A serine in an Asp-Ser-Val motif, the usual attachment point for a phosphopantetheine arm, marks this site on a phosphopantetheine-binding protein from Alteromonadaceae. The binder is a nanobody, numbered sequentially along its chain.

Target: MERQKTFERLVQALGDAMNLPDVEISENTKLVDDLEADSVDFATILMELEEVFEIEIPDNTGEKISDATLGQITDFILKLKHEA

Starting nanobody: QVQLQESGGGLVQAGGSLRLSCAASGSISGYLLTGWYRQAPGKEREFVAGINKFGMIMYADSVKGRFTISRDNDTVYLQMNSLKPEDTAVYYCAAIRNVPGSLRDHEYYWGQGTQVTVSS

Backbone model:
Amino acid sequence: MERQKTFERLVQALGDAMNLPDVEISENTKLVDDLEADSVDFATILMELEEVFEIEIPDNTGEKISDATLGQITDFILKLKHEA
Amino acid sequence: QVQLQESGGGLVQAGGSLRLSCAASGSISGYLLTGWYRQAPGKEREFVAGINKFGMIMYADSVKGRFTISRDNDTVYLQMNSLKPEDTAVYYCAAIRNVPGSLRDHEYYWGQGTQVTVSS
């Protein structure tokens, strides 16, 4: 339940931060490859996630999640929330 | 508002290296993206390399494996190796942030540019 709600909040935040292509969005969707996010989009999304989930995203996170799926990003968010 | 000053440009033979620096007048740690764009004569300004607030590094396909961006406090560097004549351009340091109150609107801050010329 927490994970599914976190994923749904992530998808909502993506739509708020960028123009989403007209494609089906799932846990297997890749943020960069499938949603065509550029570096400004990616930074905007991460800033939105910090606000929405009340977390602090580490400075070098981009290397870890640049190829990530939305499911992997969801798991990353949950990890940060529980470590805070 | 941040002010950006590039340095390190010049003339170099093909296969050579240059290191560009961009000094900021204030903190750039809170900006969405800091990085480098370039503009060749008669062409549109194009993205070269950037590092965002969260440490994600992105490169244009044309420079991957040859250029390395890094940041140390409020200075951004671009190490350019294996330079080619087609890399000849004015290189601009850029800093990008959200327009206050908007997620999608962005403000771009540019340096004056530094000329890089690669001779064959």

All structures and effects on binding here are computed, and none has been tested experimentally. Each variant is built on and compared with the incumbent, the best design so far. The starting nanobody has no reliably predicted placement on the target.

## Positions 55, 58 and 103

What happens with G55K and M58L in CDR2 and L103R in CDR3? The variant ranks lower. Neither it nor the start docks convincingly, so contacts cannot explain the drop.

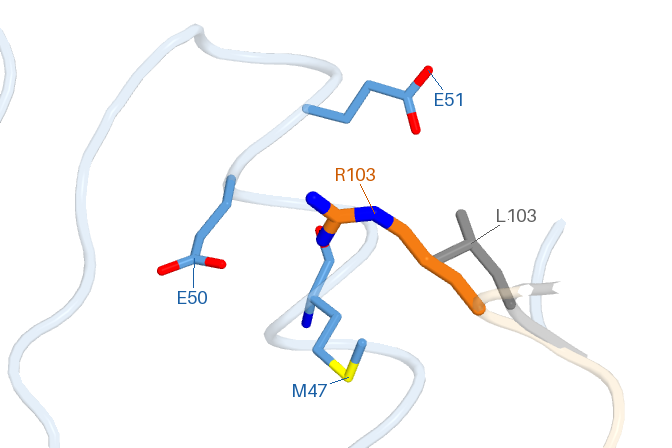
L103R near target Met47, Glu50 and Glu51, with the old binder laid onto the new pose; old side chains are gray, new ones orange and target residues blue. In every panel, a dashed line is a polar contact in that particular model; the discussion ignores those that don't recur across predictions.

## Positions 32 and 57

How do L32M in CDR1 and I57Y in CDR2 fare? The calculation disfavors them. The placement stays uncertain, leaving no dependable contacts to interpret.

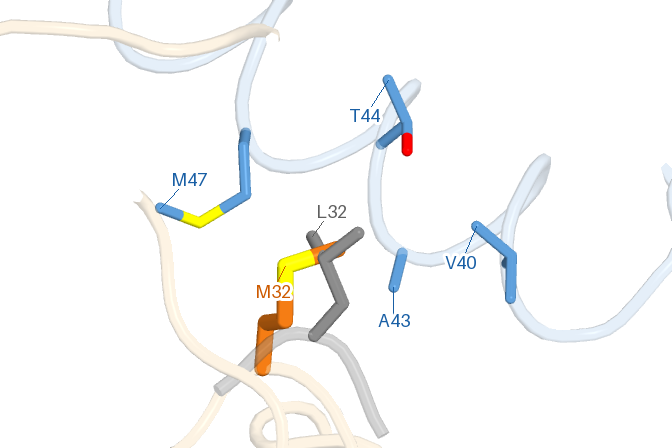
L32M with target Val40, Ala43, Thr44 and Met47.

## Positions 33 and 54

What about L33E in CDR1 with F54L in CDR2? The ranking is essentially unchanged and the start remains the incumbent. With the docking still unresolved, this says little about either position.

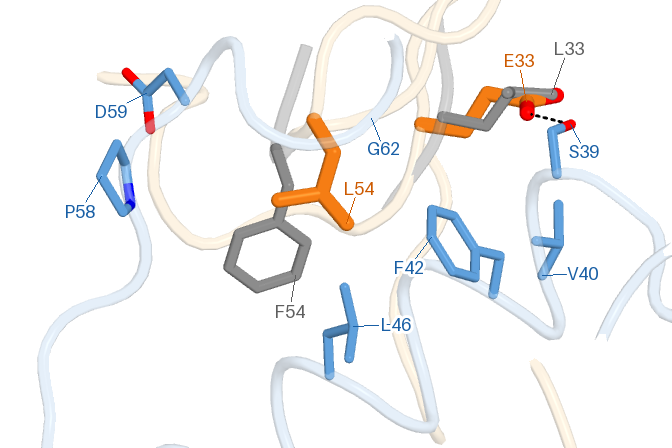
F54L and L33E with target Ser39, Val40, Phe42 and Leu46.

## Valine at 32

What does L32V do alone? It ranks higher and becomes the incumbent. A credible pose appears, with the binder's Val32 against Ala43 on a target helix. The shorter side chain may let CDR1 settle closer than leucine allows.

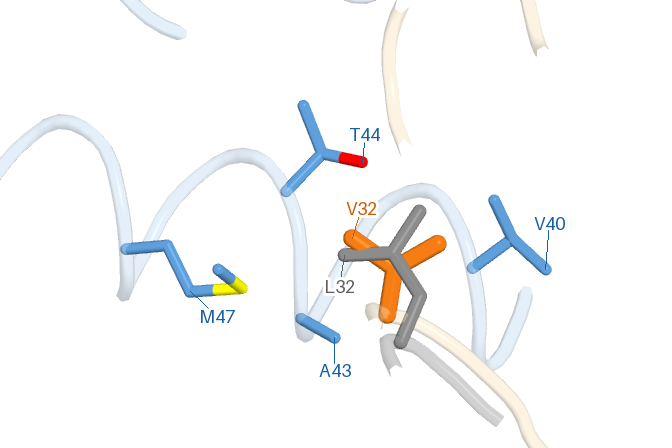
L32V with target Val40, Ala43, Thr44 and Met47.

## Phenylalanine at 103

How does L103F compare? It is inferior by the score. The binder's Leu103 lies against target Asp16, Ala17, Thr44 and Glu48, and with phenylalanine the pose becomes unreliable. A rigid ring may fit poorly between these helical residues.

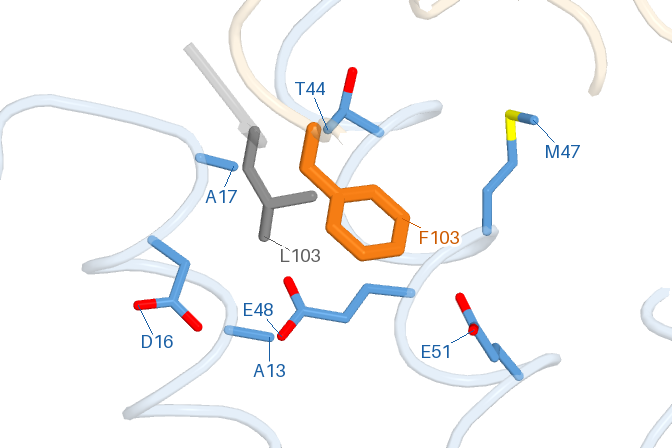
L103F with target Asp16, Ala17, Thr44 and Glu48.

## Positions 32, 54 and 103

What follows from V32E, F54L and L103I? The variant ranks far lower and loses its defined placement. In the incumbent, Phe54 rests among target Ala43, Leu46, Met47, Glu50 and Ile57, with a backbone hydrogen bond to Gly62. Leucine may underfill this largely hydrophobic pocket, and Glu32 would bring charge to target Ala43, but the mutations cannot be judged separately.

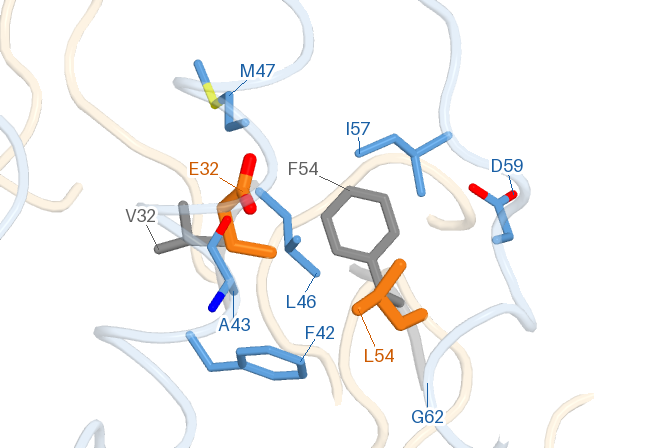
F54L and V32E with target Ala43, Leu46, Met47 and Ile57.

## Tyrosine at 33

What is the effect of L33Y? The calculation disfavors it. The binder's Leu33 touches target Val40, whereas the tyrosine variant has no trustworthy pose. The ring may be too bulky here.

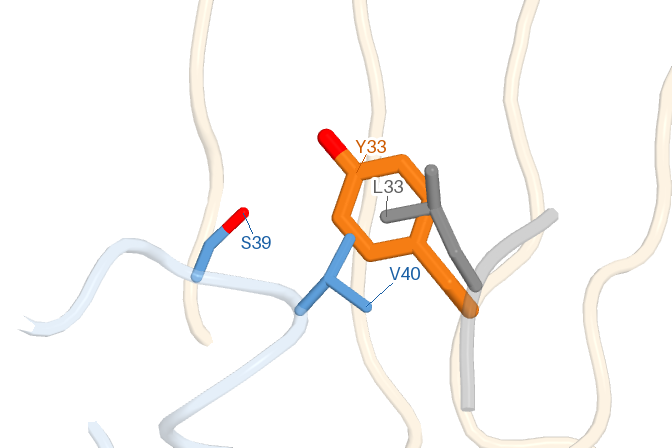
L33Y with target Ser39 and Val40.

## Positions 33, 54 and 55

How do L33E, F54Y and G55F perform together? The modelled interface improves greatly, and all three are carried forward. Glu33 keeps the contact with target Val40 and adds a hydrogen bond to Ser39. Tyr54 occupies the same pocket as phenylalanine while gaining a hydrogen bond to target Glu50, and Phe55 leans on Asp59, which glycine only grazes.

The binder's Val32 loses its contact with target Ala43. Polar groups finding partners beside hydrophobic contacts plausibly outweigh this, though no single mutation can claim the gain.

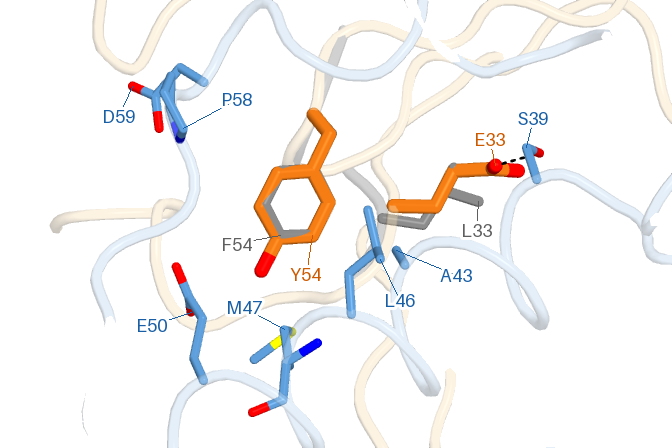
F54Y and L33E with target Ser39, Leu46, Met47 and Glu50.

## Positions 54 and 103

What do Y54N and L103G bring? The variant is far inferior by the score, with no dependable pose. Both mutations shrink well-seated side chains, probably vacating the target's Leu46 pocket and the surface around Ala17 and Thr44.

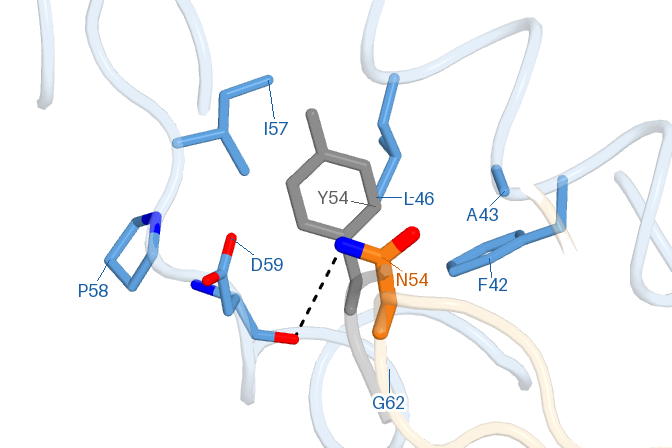
Y54N with target Phe42, Ala43, Leu46 and Ile57.

## Positions 56 and 98

Where do M56Y in CDR2 and N98S in CDR3 lead? The pair ranks higher and joins the incumbent. Tyr56 retains methionine's contacts with target Ser39 and Phe42 and also reaches Gly62, Glu63 and Ser66, suggesting that the broad ring bridges neighboring helices.

Ser98 gives up asparagine's hydrogen bond to target Thr44, but the binder's His106 now bonds to that threonine and its Val32 touches it. Either mutation could drive the improvement.

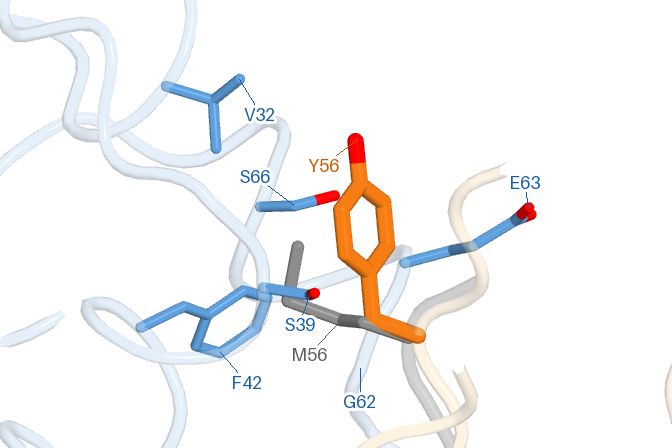
M56Y with target Ser39, Phe42, Gly62, Glu63 and Ser66.

## Positions 32, 103 and 104

What comes of V32I, L103T and R104Q? The modelled interface deteriorates sharply. The binder's Arg104 hydrogen-bonds to target Asn19 and the backbone of Gly15, Asp16 and Met18, while glutamine merely touches Ala17. Arginine's reach and multiple donors seem suited to this helix end, where backbone carbonyls are typically exposed.

Thr103 trades leucine's packing for a hydrogen bond to the target's Asp16 backbone, and Ile32 exchanges target Ala43 and Thr44 for Val40. Any of these changes may contribute.

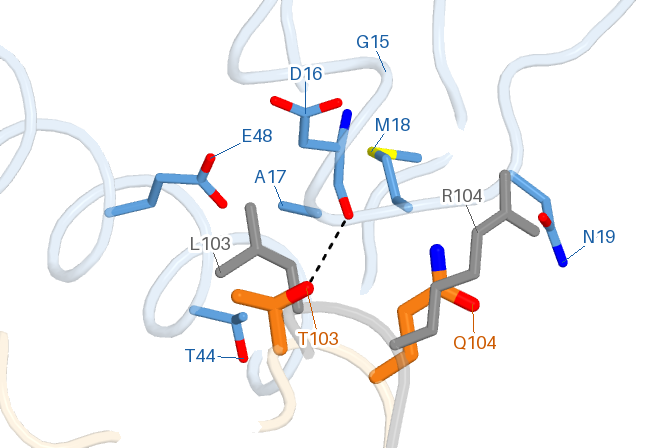
R104Q and L103T with target Gly15, Asp16, Ala17, Met18 and Asn19.

## Histidine at 103

How does L103H rank? It comes out lower. Histidine gains a hydrogen bond to target Glu48 but leaves Ala17 and Thr44. The binder's Val32 also loses Thr44, and Arg104 its bond to the Met18 backbone. The new polar contact apparently cannot repay the lost fit.

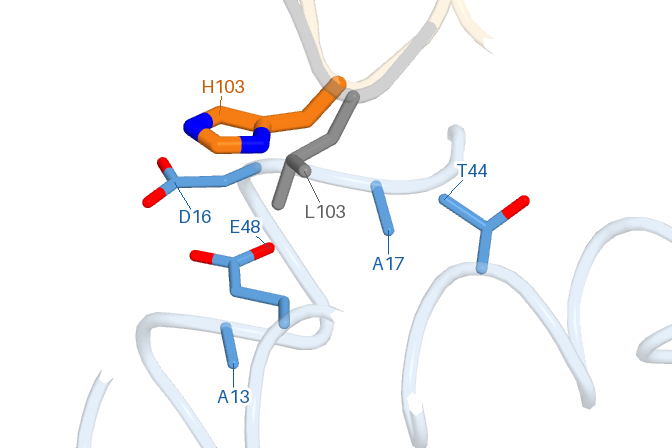
L103H with target Asp16, Ala17, Thr44 and Glu48.

## Positions 54 to 56

What happens under Y54F, F55R and Y56F? The variant is inferior by the score. Phe54 stays in the pocket but lacks tyrosine's hydrogen bonds to target Glu50 and the Met47 backbone. Phe56 loses target Gly62 and Glu63 while picking up the target's own Val32, and Arg55 adds Asn60 to its Asp59 contact. The missing hydroxyls are a likely cause, though not an isolated one.

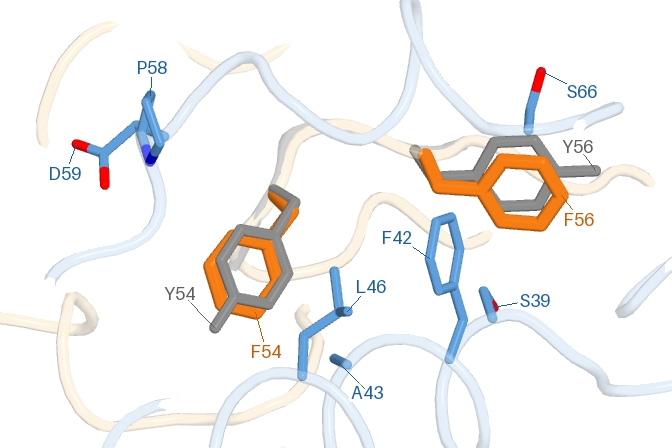
Y54F and Y56F with target Ser39, Phe42, Leu46 and Ser66.

## Positions 31, 53 and 103

How do Y31W in CDR1, K53Y in CDR2 and L103Y fare? The calculation disfavors them. Position 31 still just brushes target Met47, and position 53 still rests on it. Tyr103 hydrogen-bonds to target Glu51 but abandons Ala17 and Thr44, while the binder's Arg104 loses its bond to the Asp16 backbone and its Val32 shifts from Thr44 to Val40. The resemblance to histidine suggests that rings fit badly at 103.

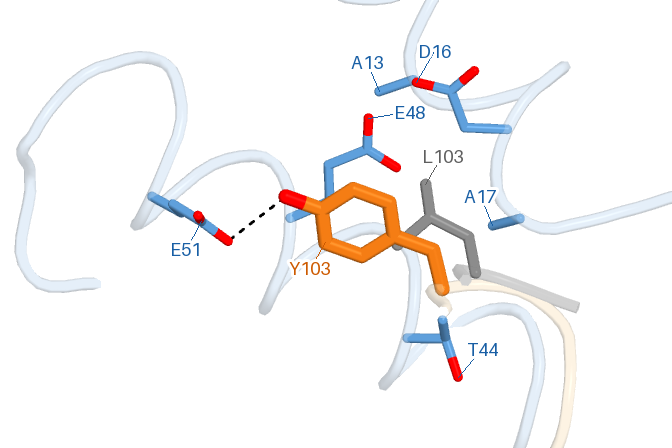
L103Y with target Asp16, Ala17, Thr44, Glu48 and Glu51.

## Positions 56 and 103

What about Y56L with L103I? This variant ranks far lower. Leu56 keeps only target Ser39 and Phe42, and Ile103 no longer reaches Asp16. The binder's Tyr54 also loses its bond to the Met47 backbone and its packing against Glu50, and Val32 leaves Thr44. Conservative-looking mutations may thus loosen neighboring contacts too.

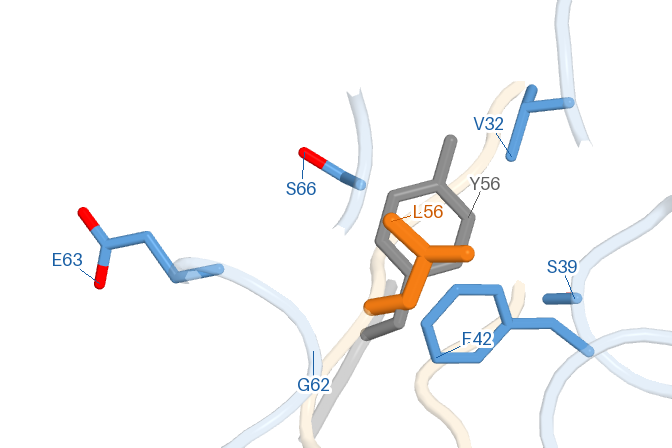
Y56L with target Ser39, Phe42, Gly62, Glu63 and Ser66.

## Positions 33, 52 and 54

What results from E33L, N52T and Y54F? The calculation strongly disfavors the set, and the placement becomes uncertain. In the incumbent, Asn52 in CDR2 touches target Ala43 and hydrogen-bonds to the Ser39 backbone, while Glu33 bonds to Ser39 and Tyr54 to Glu50. Altering all these polar groups together probably removes interactions that orient the nanobody.

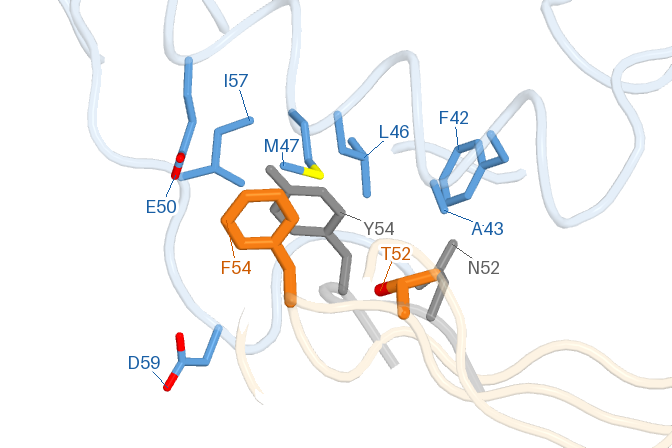
Y54F and N52T with target Ala43, Leu46, Met47 and Glu50.

## Positions 33 and 58

How do E33P and M58G compare? They are far inferior by the score and yield no credible pose. Proline cannot reproduce glutamate's hydrogen bond to target Ser39 and may distort the backbone. Glycine removes the side chain that covers target Asp38 and Ser39. Their separate costs are unknown.

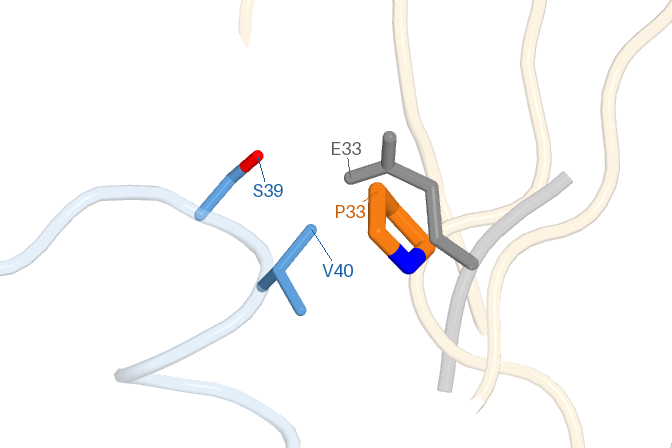
E33P with target Ser39 and Val40.

## What the target asks of a binder

The best design overall carries L32V, L33E, F54Y, G55F, M56Y and N98S. It ranks far above the start, and its predicted interface is moderately confident.

Final nanobody: QVQLQESGGGLVQAGGSLRLSCAASGSISGYVETGWYRQAPGKEREFVAGINKYFYIMYADSVKGRFTISRDNDTVYLQMNSLKPEDTAVYYCAAIRSVPGSLRDHEYYWGQGTQVTVSS

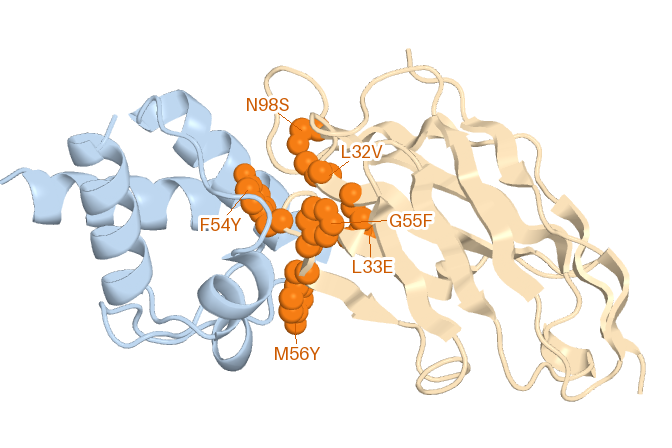
The final complex, with the target pale blue, the binder pale orange and side chains that differ from the start as orange spheres.

The predictions favor a binder that covers the target helix from Ser39 to Glu50. In CDR2, that means tyrosine at 54, filling the Ala43, Leu46, Met47 and Ile57 pocket while hydrogen-bonding to Glu50, and tyrosine at 56, spanning Phe42 to Ser66. Phe55 covers target Asp59. Around target Ser39, the favored design uses Glu33 and Asn52 for hydrogen bonds and Met58 for packing. Most of these preferences are inferred from combined mutations.

Single mutations support a compact valine at binder position 32 and leucine at 103, where no tested replacement appears in a higher-ranking variant. Beside it, Arg104 supplies long-reaching hydrogen-bond donors to the end of the target helix near Asp16, and His106 bonds to Thr44.

The calculations argue against rings at 103, tyrosine at 33, and combinations that shrink the tyrosines at 54 and 56 or strip away polar anchors. On this target, a new hydrogen bond appears most useful when the surrounding packing is preserved.